# Nanobody variants against a Rhodopirellula DUF3750 domain-containing protein

Target, the DUF3750 domain-containing protein from Rhodopirellula: MSQQCETETIVDLWSARIPGLGRFAEHHWLVVCRETNADRWEVWQTPSESVASWGHLHRNLMRPSSGVGNGPGRIIQRWTGDDAVYLACRIESSPTAYPWHDRYRVYPGPNSNTFVQWVLGPLYTLGWRGFGRRYANSTRLAKAWANHDMHGRTACAVFDVENLSSVPRGV

Starting nanobody, numbered sequentially along the chain: EVQLVESGGGLVQPGGSLRLSCAASGGTISTEILGWFRQAPGKEREFVAAIFPALDKTAYADSVKGRFTISADNSKNTAYLQMNSLKPEDTAVYYCAKFNMPTWSDWGQGTLVTVSS

Predicted complex (target, then binder):
Amino acid sequence: MSQQCETETIVDLWSARIPGLGRFAEHHWLVVCRETNADRWEVWQTPSESVASWGHLHRNLMRPSSGVGNGPGRIIQRWTGDDAVYLACRIESSPTAYPWHDRYRVYPGPNSNTFVQWVLGPLYTLGWRGFGRRYANSTRLAKAWANHDMHGRTACAVFDVENLSSVPRGV
Amino acid sequence: EVQLVESGGGLVQPGGSLRLSCAASGGTISTEILGWFRQAPGKEREFVAAIFPALDKTAYADSVKGRFTISADNSKNTAYLQMNSLKPEDTAVYYCAKFNMPTWSDWGQGTLVTVSS
């Protein structure tokens, strides 16, 4: 699809308006593209749909651009460079790191938008149509995010430690 | 798993009114998003109305705004669609569903509404 991700990692944030609810509800998902391979990651109410499902978390249940019944999705943010590498690492470690892949509730969460906001952390805040995003900011999630960010960045920055003394960043 | 059962459909003259009911069992509706869809013969199923009781929000298709009102009674675990000023174009099977992001699910069996003189 994109020739750009042949030589670099790209992470796209996608959004689609919910059929009937588009005035106040959107579903979000993330697409990691590298070496011309695009992987779609999202949380879905229905668990365990495929071998690439970890509870409600799914990889590649739908094509990257497929909407949710109200036309195709749209890209609302793109990352390249170090931010894309960091986000791709968080996304691809989410089968073990995401706290709620076995729990799902549309309101107040955790839901599909909770997952996306959990991945994005401080790099991007979902708009108000992202119901469940605020669940990512709960006290338990805030503590999990802080711990994961510290250790995840260290783990995900595997080849670029030249600017540090090889000591992971502390709290 | 929630089960939804529609009722209240029937034959009505243009300009008339009907109230559809969507009774839920196997779960409560107070924190759910419920919606009504309709499907006329030979057409795709289309959105009619939705209610999100926890946020006091409703949504309507443009074709029914001002004529249809969706509401919920949490004590009866039931959502309602009040349909006024009915037109022949409103003839369809009406379905209730629960929104389980990112899809609508738990569809009822449907109730037929026929608007004709």
């Amino acid at each position: 699809m994109s020739q750009q991700c042949e030589t670099e990692t790209i992470v796209d944030l996608w959004s689609a308006r919910i059929p009937g609810l588009g005035r106040f509800a959107e579903h979000h998902w993330l697409v990691v593209c590298r070496e011309t391979n695009a992987d779609r990651w999202e949380v879905w109410q229905t668990p365990s749909e495929s071998v690439a499902s970890w509870g409600h978390l799914h990889r590649n249940l739908m094509r990257p651009s497929s909407g949710v019944g109200n036309g195709p999705g749209r890209i609302i943010q793109r990352w390249t460079g170090d931010d894309a590498v960091y986000l791709a690492c968080r996304i691809e470690s989410s089968p073990t790191a995401y706290p709620w892949h076995d729990r799902y509730r549309v309101y107040p969460g955790p839901n599909s938008n909770t997952f996306v906001q959990w991945v994005l952390g401080p790099l991007y805040t979902l708009g108000w149509r992202g119901f469940g995003r605020r669940y990512a900011n709960s006290t338990r999630l805030a503590k999990a995010w802080a711990n994961h960010d510290m250790h995840g960045r260290t783990a995900c920055a595997v080849f670029d430690v030249e600017n540090l003394s090889s000591v992971p960043r502390g709290v | 798993e929630v089960q939804l059962v529609e009722s209240g459909g029937g034959l009505v003259q243009p300009g008339g009114s009907l109230r559809l009911s969507c009774a839920a069992s196997g779960g409560t509706i107070s924190t759910e998003i419920l919606g009504w869809f309709r499907q006329a013969p030979g057409k795709e199923r289309e959105f009619v109305a939705a209610i999100f009781p926890a946020l006091d929000k409703t949504a309507y298709a443009d074709s029914v705004k001002g004529r249809f009102t969706i509401s919920a009674d949490n004590s009866k675990n039931t959502a309602y669609l009040q349909m006024n000023s009915l037109k022949p174009e409103d003839t369809a099977v009406y379905y209730c569903a629960k929104f389980n992001m990112p899809t609508w699910s738990d569809w009822g069996q449907g109730t037929l509404v026929t608007v004709s003189s």

All structures and binding outcomes here were computed, and none was checked by experiment.

## 1. L55I

Leu55, in the binder's CDR2, lay against the target's Tyr107 and Phe131. Swapping it for isoleucine left predicted affinity about the same, and the starting sequence remained the parent. Ile55 made no steady contact, and the binder's Phe52 lost the target's Phe24, suggesting that this packing contributed little.

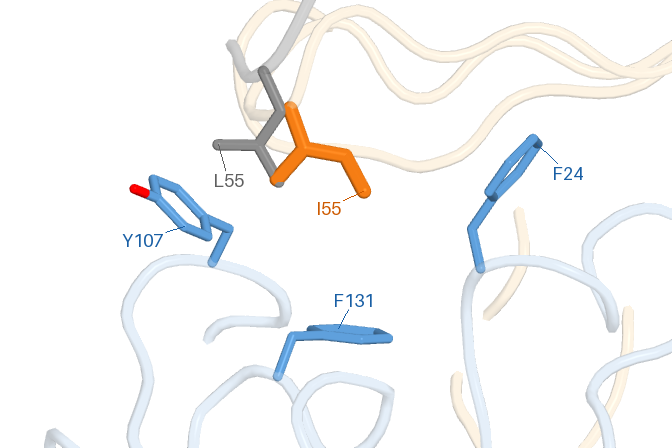
L55I beside target Phe24, Tyr107 and Phe131, with the old side chain gray, the new one orange and target residues blue. Each close-up shows one of several predicted models, with close polar atoms joined by dashes; only those that persist from model to model count as bonds in the text.

## 2. P102I

In CDR3, the binder's Pro102 nestled against His27, Trp44 and Val68 of the target. With isoleucine there, the modelled interaction became far weaker, and the swap was dropped. No reliable bound pose emerged. Proline both restrains the backbone and offers a compact nonpolar ring, and either property may have been missed.

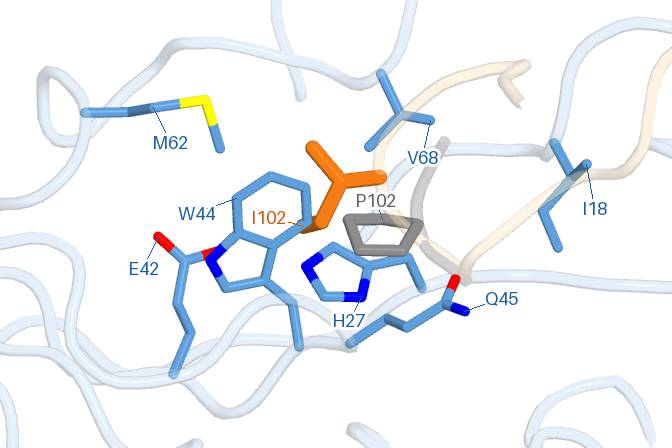
P102I with target residues including His27, Trp44 and Val68.

## 3. P102A

Alanine next replaced the binder's Pro102, which rested on target His27, Trp44 and Val68. Predicted affinity fell sharply, so the parent sequence stood. Again the binder could not be placed with confidence. Because alanine is small, excess bulk seemed an unlikely common explanation for the two proline swaps.

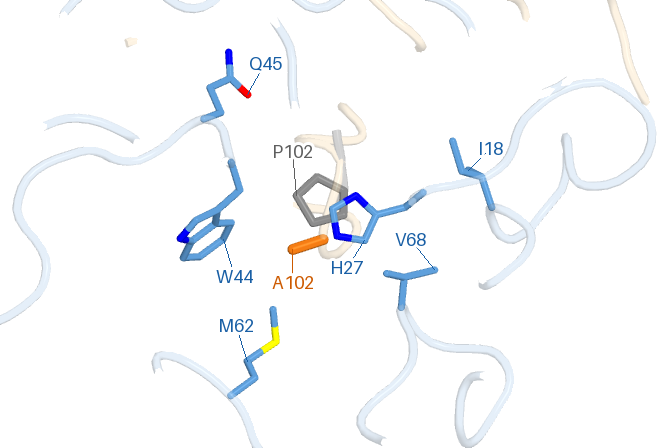
P102A near the target's His27, Trp44 and Val68.

## 4. L55D

This variant put an acidic side chain in place of the binder's Leu55, a neighbor of target Tyr107 and Phe131. The swap was predicted to be harmless but was not adopted. Asp55 still touched Tyr107, and the backbone of binder Met101 gained a hydrogen bond to target Gln45. Meanwhile, the binder's Ile33, Phe52 and Ala54 lost contact with the target's Leu21, Phe131 and Tyr107, respectively. Tolerance of a charge suggested that position 55 was peripheral.

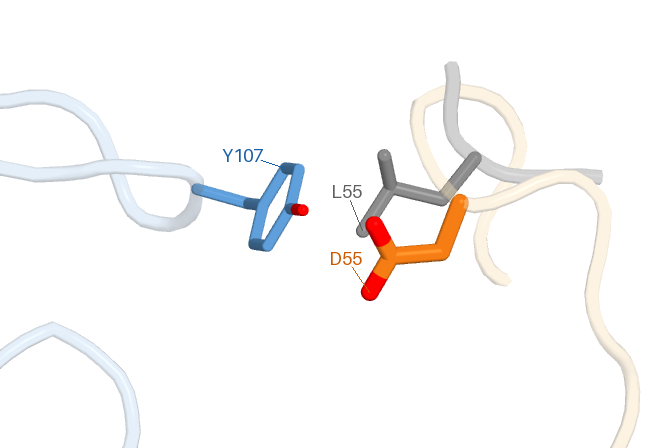
L55D beside target Tyr107, with the old binder laid onto the new pose.

## 5. N100I

Asn100 of the binder's CDR3, which leaned on target Gln45, became isoleucine. The modelled interaction weakened, and asparagine was retained. Ile100 still met Gln45, although binder Phe52 lost target Phe24. That loss had been harmless in L55I, so the contacts offered little explanation; a branched, nonpolar residue may have suited the loop or its polar neighbor less well.

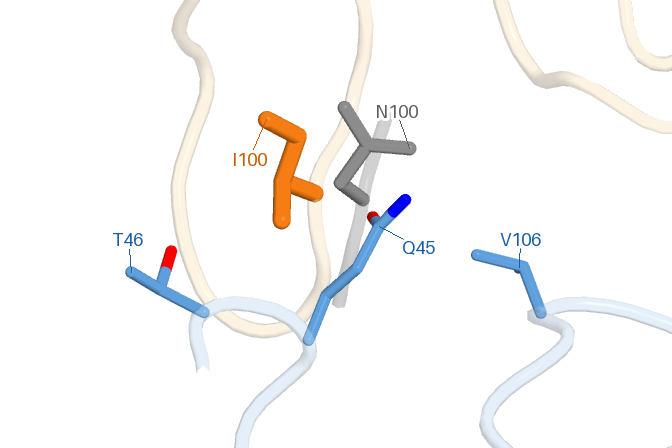
N100I with Gln45, Thr46 and Val106 of the target.

## 6. T31P

The binder's Thr31, in CDR1, only grazed target Tyr107. Proline at this position was predicted to be helpful, and the variant became the parent sequence. Pro31 had no steady partner, but the backbone of binder Met101 gained a hydrogen bond to target Gln45. That bond had also appeared in L55D with no net benefit, so the gain may instead have come from stiffening CDR1.

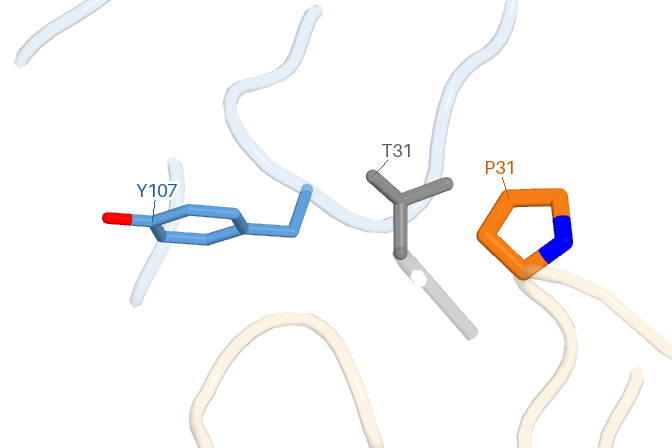
T31P next to target Tyr107.

## 7. P102M

In the new parent sequence, methionine replaced the binder's Pro102 at its site against target His27, Trp44 and Val68. A large decrease in predicted affinity followed, and proline stayed. The variant had no trustworthy pose. A flexible nonpolar chain apparently could not stand in for the ring.

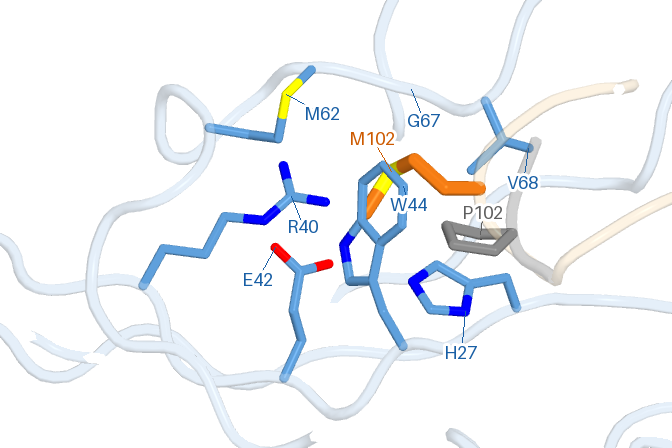
P102M among target residues including His27, Trp44, Met62 and Val68.

## 8. P102T

Threonine, small and polar, was substituted for the binder's Pro102, the partner of target His27, Trp44 and Val68. This swap was predicted to be very harmful and was discarded. The bound arrangement was once more uncertain. Similar results from such different side chains pointed to a need for proline itself, perhaps to shape CDR3.

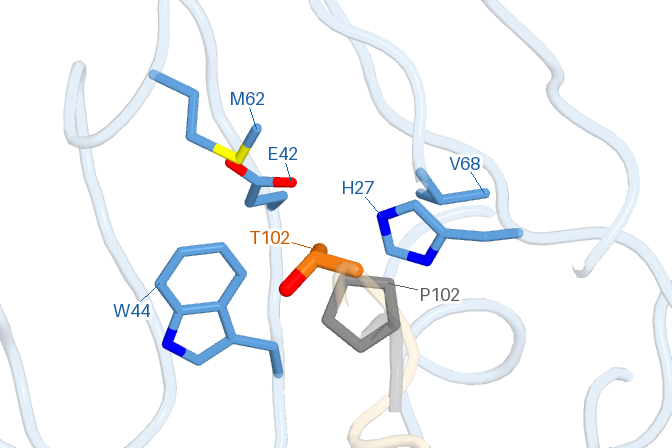
P102T with the target's His27, Glu42, Trp44, Met62 and Val68.

## 9. M101W

Met101 in the binder's CDR3 touched target His27 and Phe131, while its backbone hydrogen-bonded to Gln45. With tryptophan, the modelled interaction grew stronger, and the swap joined T31P in the parent sequence.

Trp101 preserved those contacts, also reached the target's Ile18, Ala25, Tyr104, Val106 and Ser112, and hydrogen-bonded to His27 and Ser112. Binder Asn100 lost its contact with Gln45. The indole probably suited this partly polar pocket by combining a broad nonpolar face with a hydrogen-bond donor.

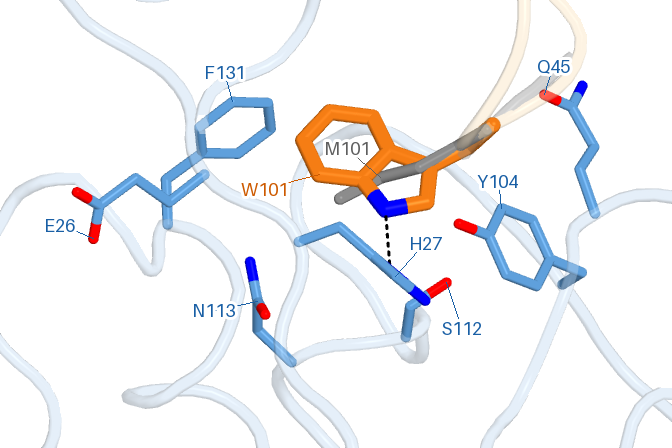
M101W with target residues including His27, Gln45, Tyr104, Ser112 and Phe131.

## 10. P102I

The binder's Pro102, still seated on target His27, Trp44 and Val68, was changed to isoleucine again, now alongside Trp101. Predicted affinity dropped steeply, and the parent sequence was kept. No dependable pose was found, implying that the larger neighbor could not make up for the missing proline.

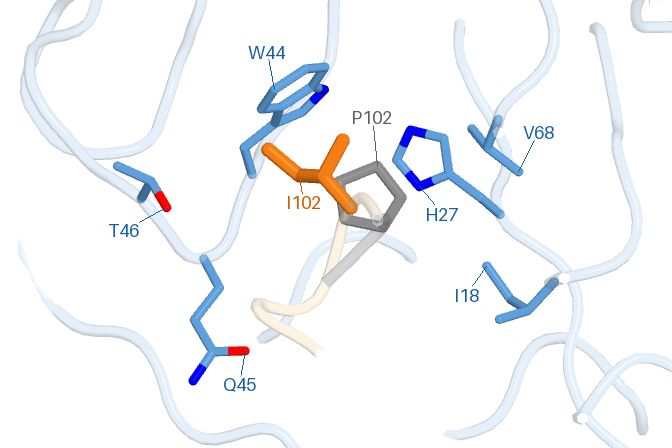
P102I near target His27, Trp44, Gln45 and Val68, with the variant laid onto the earlier design's pose.

## 11. K57R

Lys57, in the binder's CDR2, brushed target Phe24. Arginine made no real difference to the modelled interaction and was not carried forward. It touched Phe24 just as lightly, while binder Ala54 lost target Tyr107. The two long, positively charged side chains appeared interchangeable here.

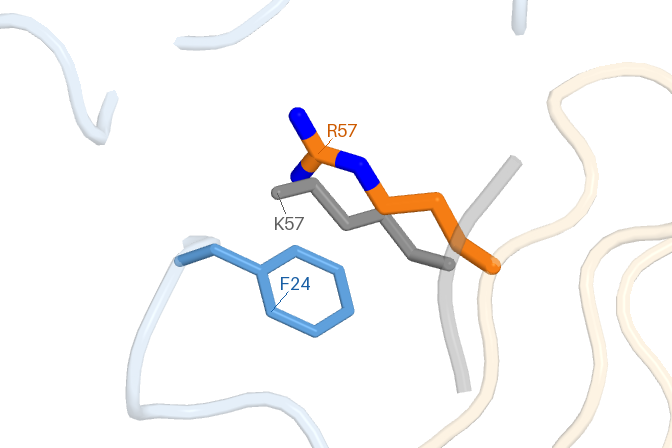
K57R beside the target's Phe24.

## 12. A50D

Aspartate replaced the binder's Ala50, a CDR2 residue in slight contact with target Leu21. The swap was predicted to be harmful, so alanine remained. Asp50 only skimmed the target's Gly20 and Leu21, and binder Ala54 and Trp101 lost their packing on target Tyr107 and His27, respectively. A carboxylate beside this nonpolar loop probably gave up water without finding a partner.

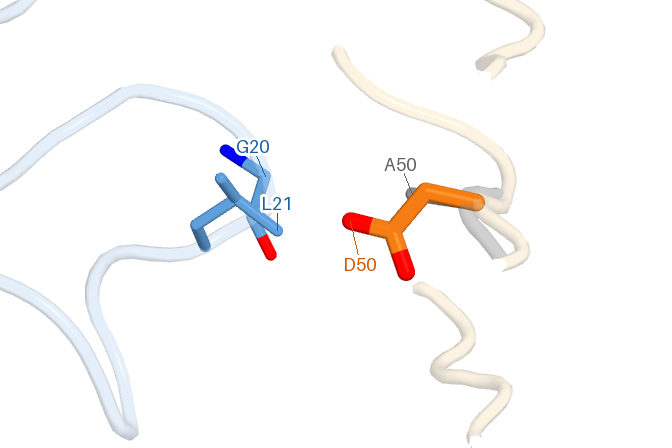
A50D with target Gly20 and Leu21.

## 13. W101E

The binder's Trp101 filled the pocket lined by target Ile18, Ala25, His27, Tyr104, Val106, Ser112 and Phe131. Exchanging it for glutamate left predicted affinity essentially unchanged, and the parent sequence kept tryptophan.

Glu101 gave up most of the packing but hydrogen-bonded to the target's His27, Tyr104 and Ser112, and its backbone still held Gln45. Binder Trp104 gained packing on target Pro19, whereas binder Leu55 lost target Phe131. Well-placed polar bonds seemed able to offset the lost nonpolar surface.

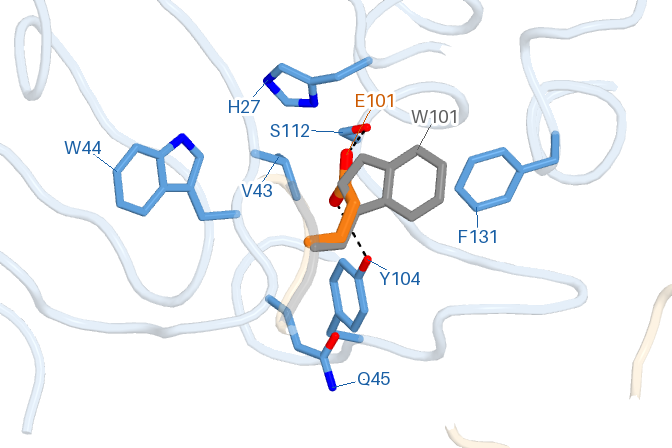
W101E with target residues including His27, Gln45, Tyr104 and Ser112.

## 14. F99Y

Phe99, in the binder's CDR3, pressed against target Ile18 and Leu21. The modelled interaction became much weaker with tyrosine, and the variant was set aside. Tyr99 kept both partners, while binder Trp101 lost target Val106. The contacts hardly accounted for so large an effect, but the added hydroxyl may have been crowded or left unpaired in nonpolar surroundings.

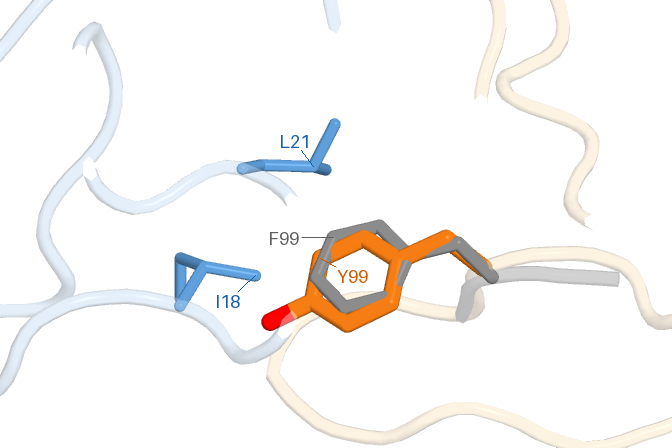
F99Y against the target's Ile18 and Leu21.

## 15. F99M

Methionine was then placed at the binder's position 99, where phenylalanine met target Ile18 and Leu21. Predicted affinity increased, and this variant became the parent sequence.

Met99 made only light contact with the target's Ile18, Leu21 and Gln45. Binder Trp101 lost its packing on target Val106 and Ser112, along with its hydrogen bond to Ser112. These losses did not explain the improvement. A slimmer, flexible side chain may have eased crowding, which would also fit the result with the larger tyrosine.

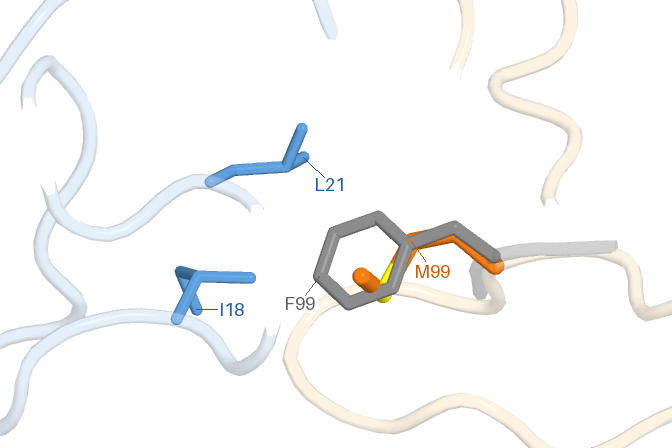
F99M beside target Ile18 and Leu21.

## 16. K57Y

The binder's Lys57, now packed against target Phe24, was swapped for tyrosine. Predicted affinity decreased, and lysine was retained. Tyr57 also lay on Phe24, and binder Ala54 lost target Tyr107, as it had with the harmless arginine. The contacts thus left the decline unexplained, though the shared charge or flexibility of lysine and arginine may have mattered.

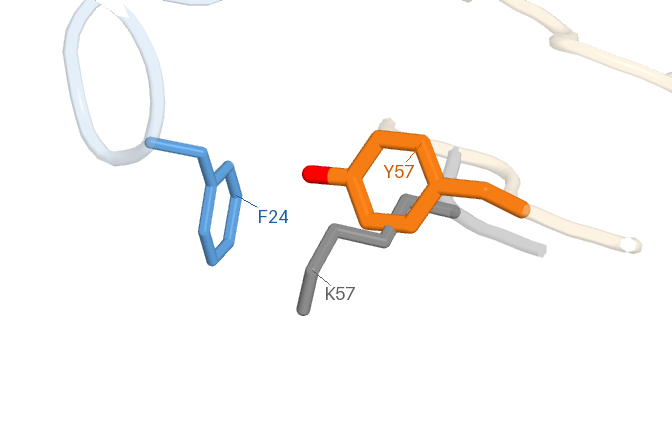
K57Y next to target Phe24.

## 17. T103V

Thr103 of the binder's CDR3, which rested on target Trp44 and Val68, became the similarly shaped valine. The modelled interaction held about steady, leaving the parent sequence as it was. Val103 kept both contacts, although the binder's framework Asp62 lost a salt bridge with target Arg23. The threonine hydroxyl appeared dispensable.

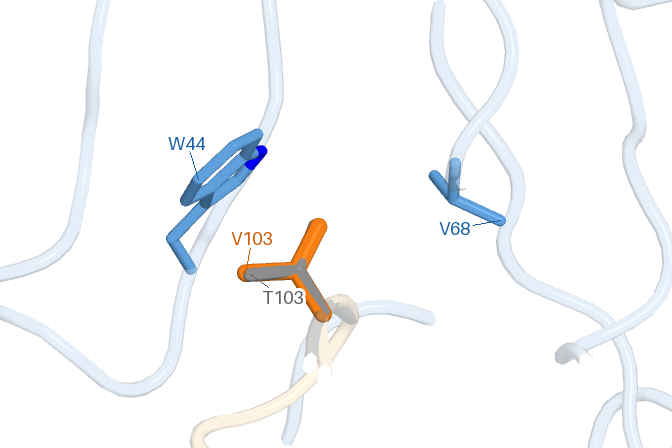
T103V with the target's Trp44 and Val68.

## The best design and what the target favors

The best design carried T31P+F99M+M101W. Its interface was modelled with confidence, and its predicted affinity was far higher than that of the starting nanobody.

Final sequence: EVQLVESGGGLVQPGGSLRLSCAASGGTISPEILGWFRQAPGKEREFVAAIFPALDKTAYADSVKGRFTISADNSKNTAYLQMNSLKPEDTAVYYCAKMNWPTWSDWGQGTLVTVSS

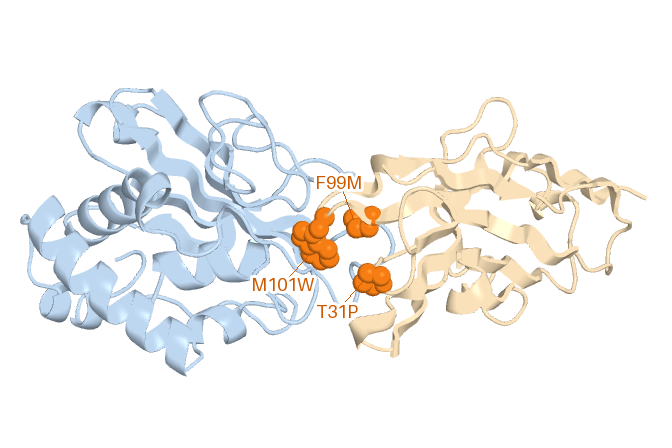
The final complex, with the target pale blue, the binder pale orange and side chains that differ from the start shown as orange spheres.

The predictions favored an interface centered on the binder's CDR3. Position 102 needed proline against target His27, Trp44 and Val68. Position 101 did best with a side chain able to hydrogen-bond in the pocket around target His27 and Tyr104, either tryptophan or glutamate, with its backbone bonded to Gln45. Flexible, nonpolar methionine was preferred at 99, asparagine over isoleucine at 100, and either threonine or valine served at 103.

Around this core, the binder's Ile33, Phe47 and Trp104 covered the target loop from Pro19 to Leu21, and Glu32 hydrogen-bonded to target Gln45. Binder Phe52, Ala54, Leu55 and Lys57 met the patch formed by target Phe24, Val106, Tyr107 and Phe131. Of these, only 55 and 57 were varied: the first was permissive, and the second favored a long, basic side chain. Proline was preferred at binder position 31 despite making no steady contact.

The predictions argued most strongly against replacing the binder's Pro102 or placing tyrosine at 99, and also against aspartate at 50, isoleucine at 100 and tyrosine at 57.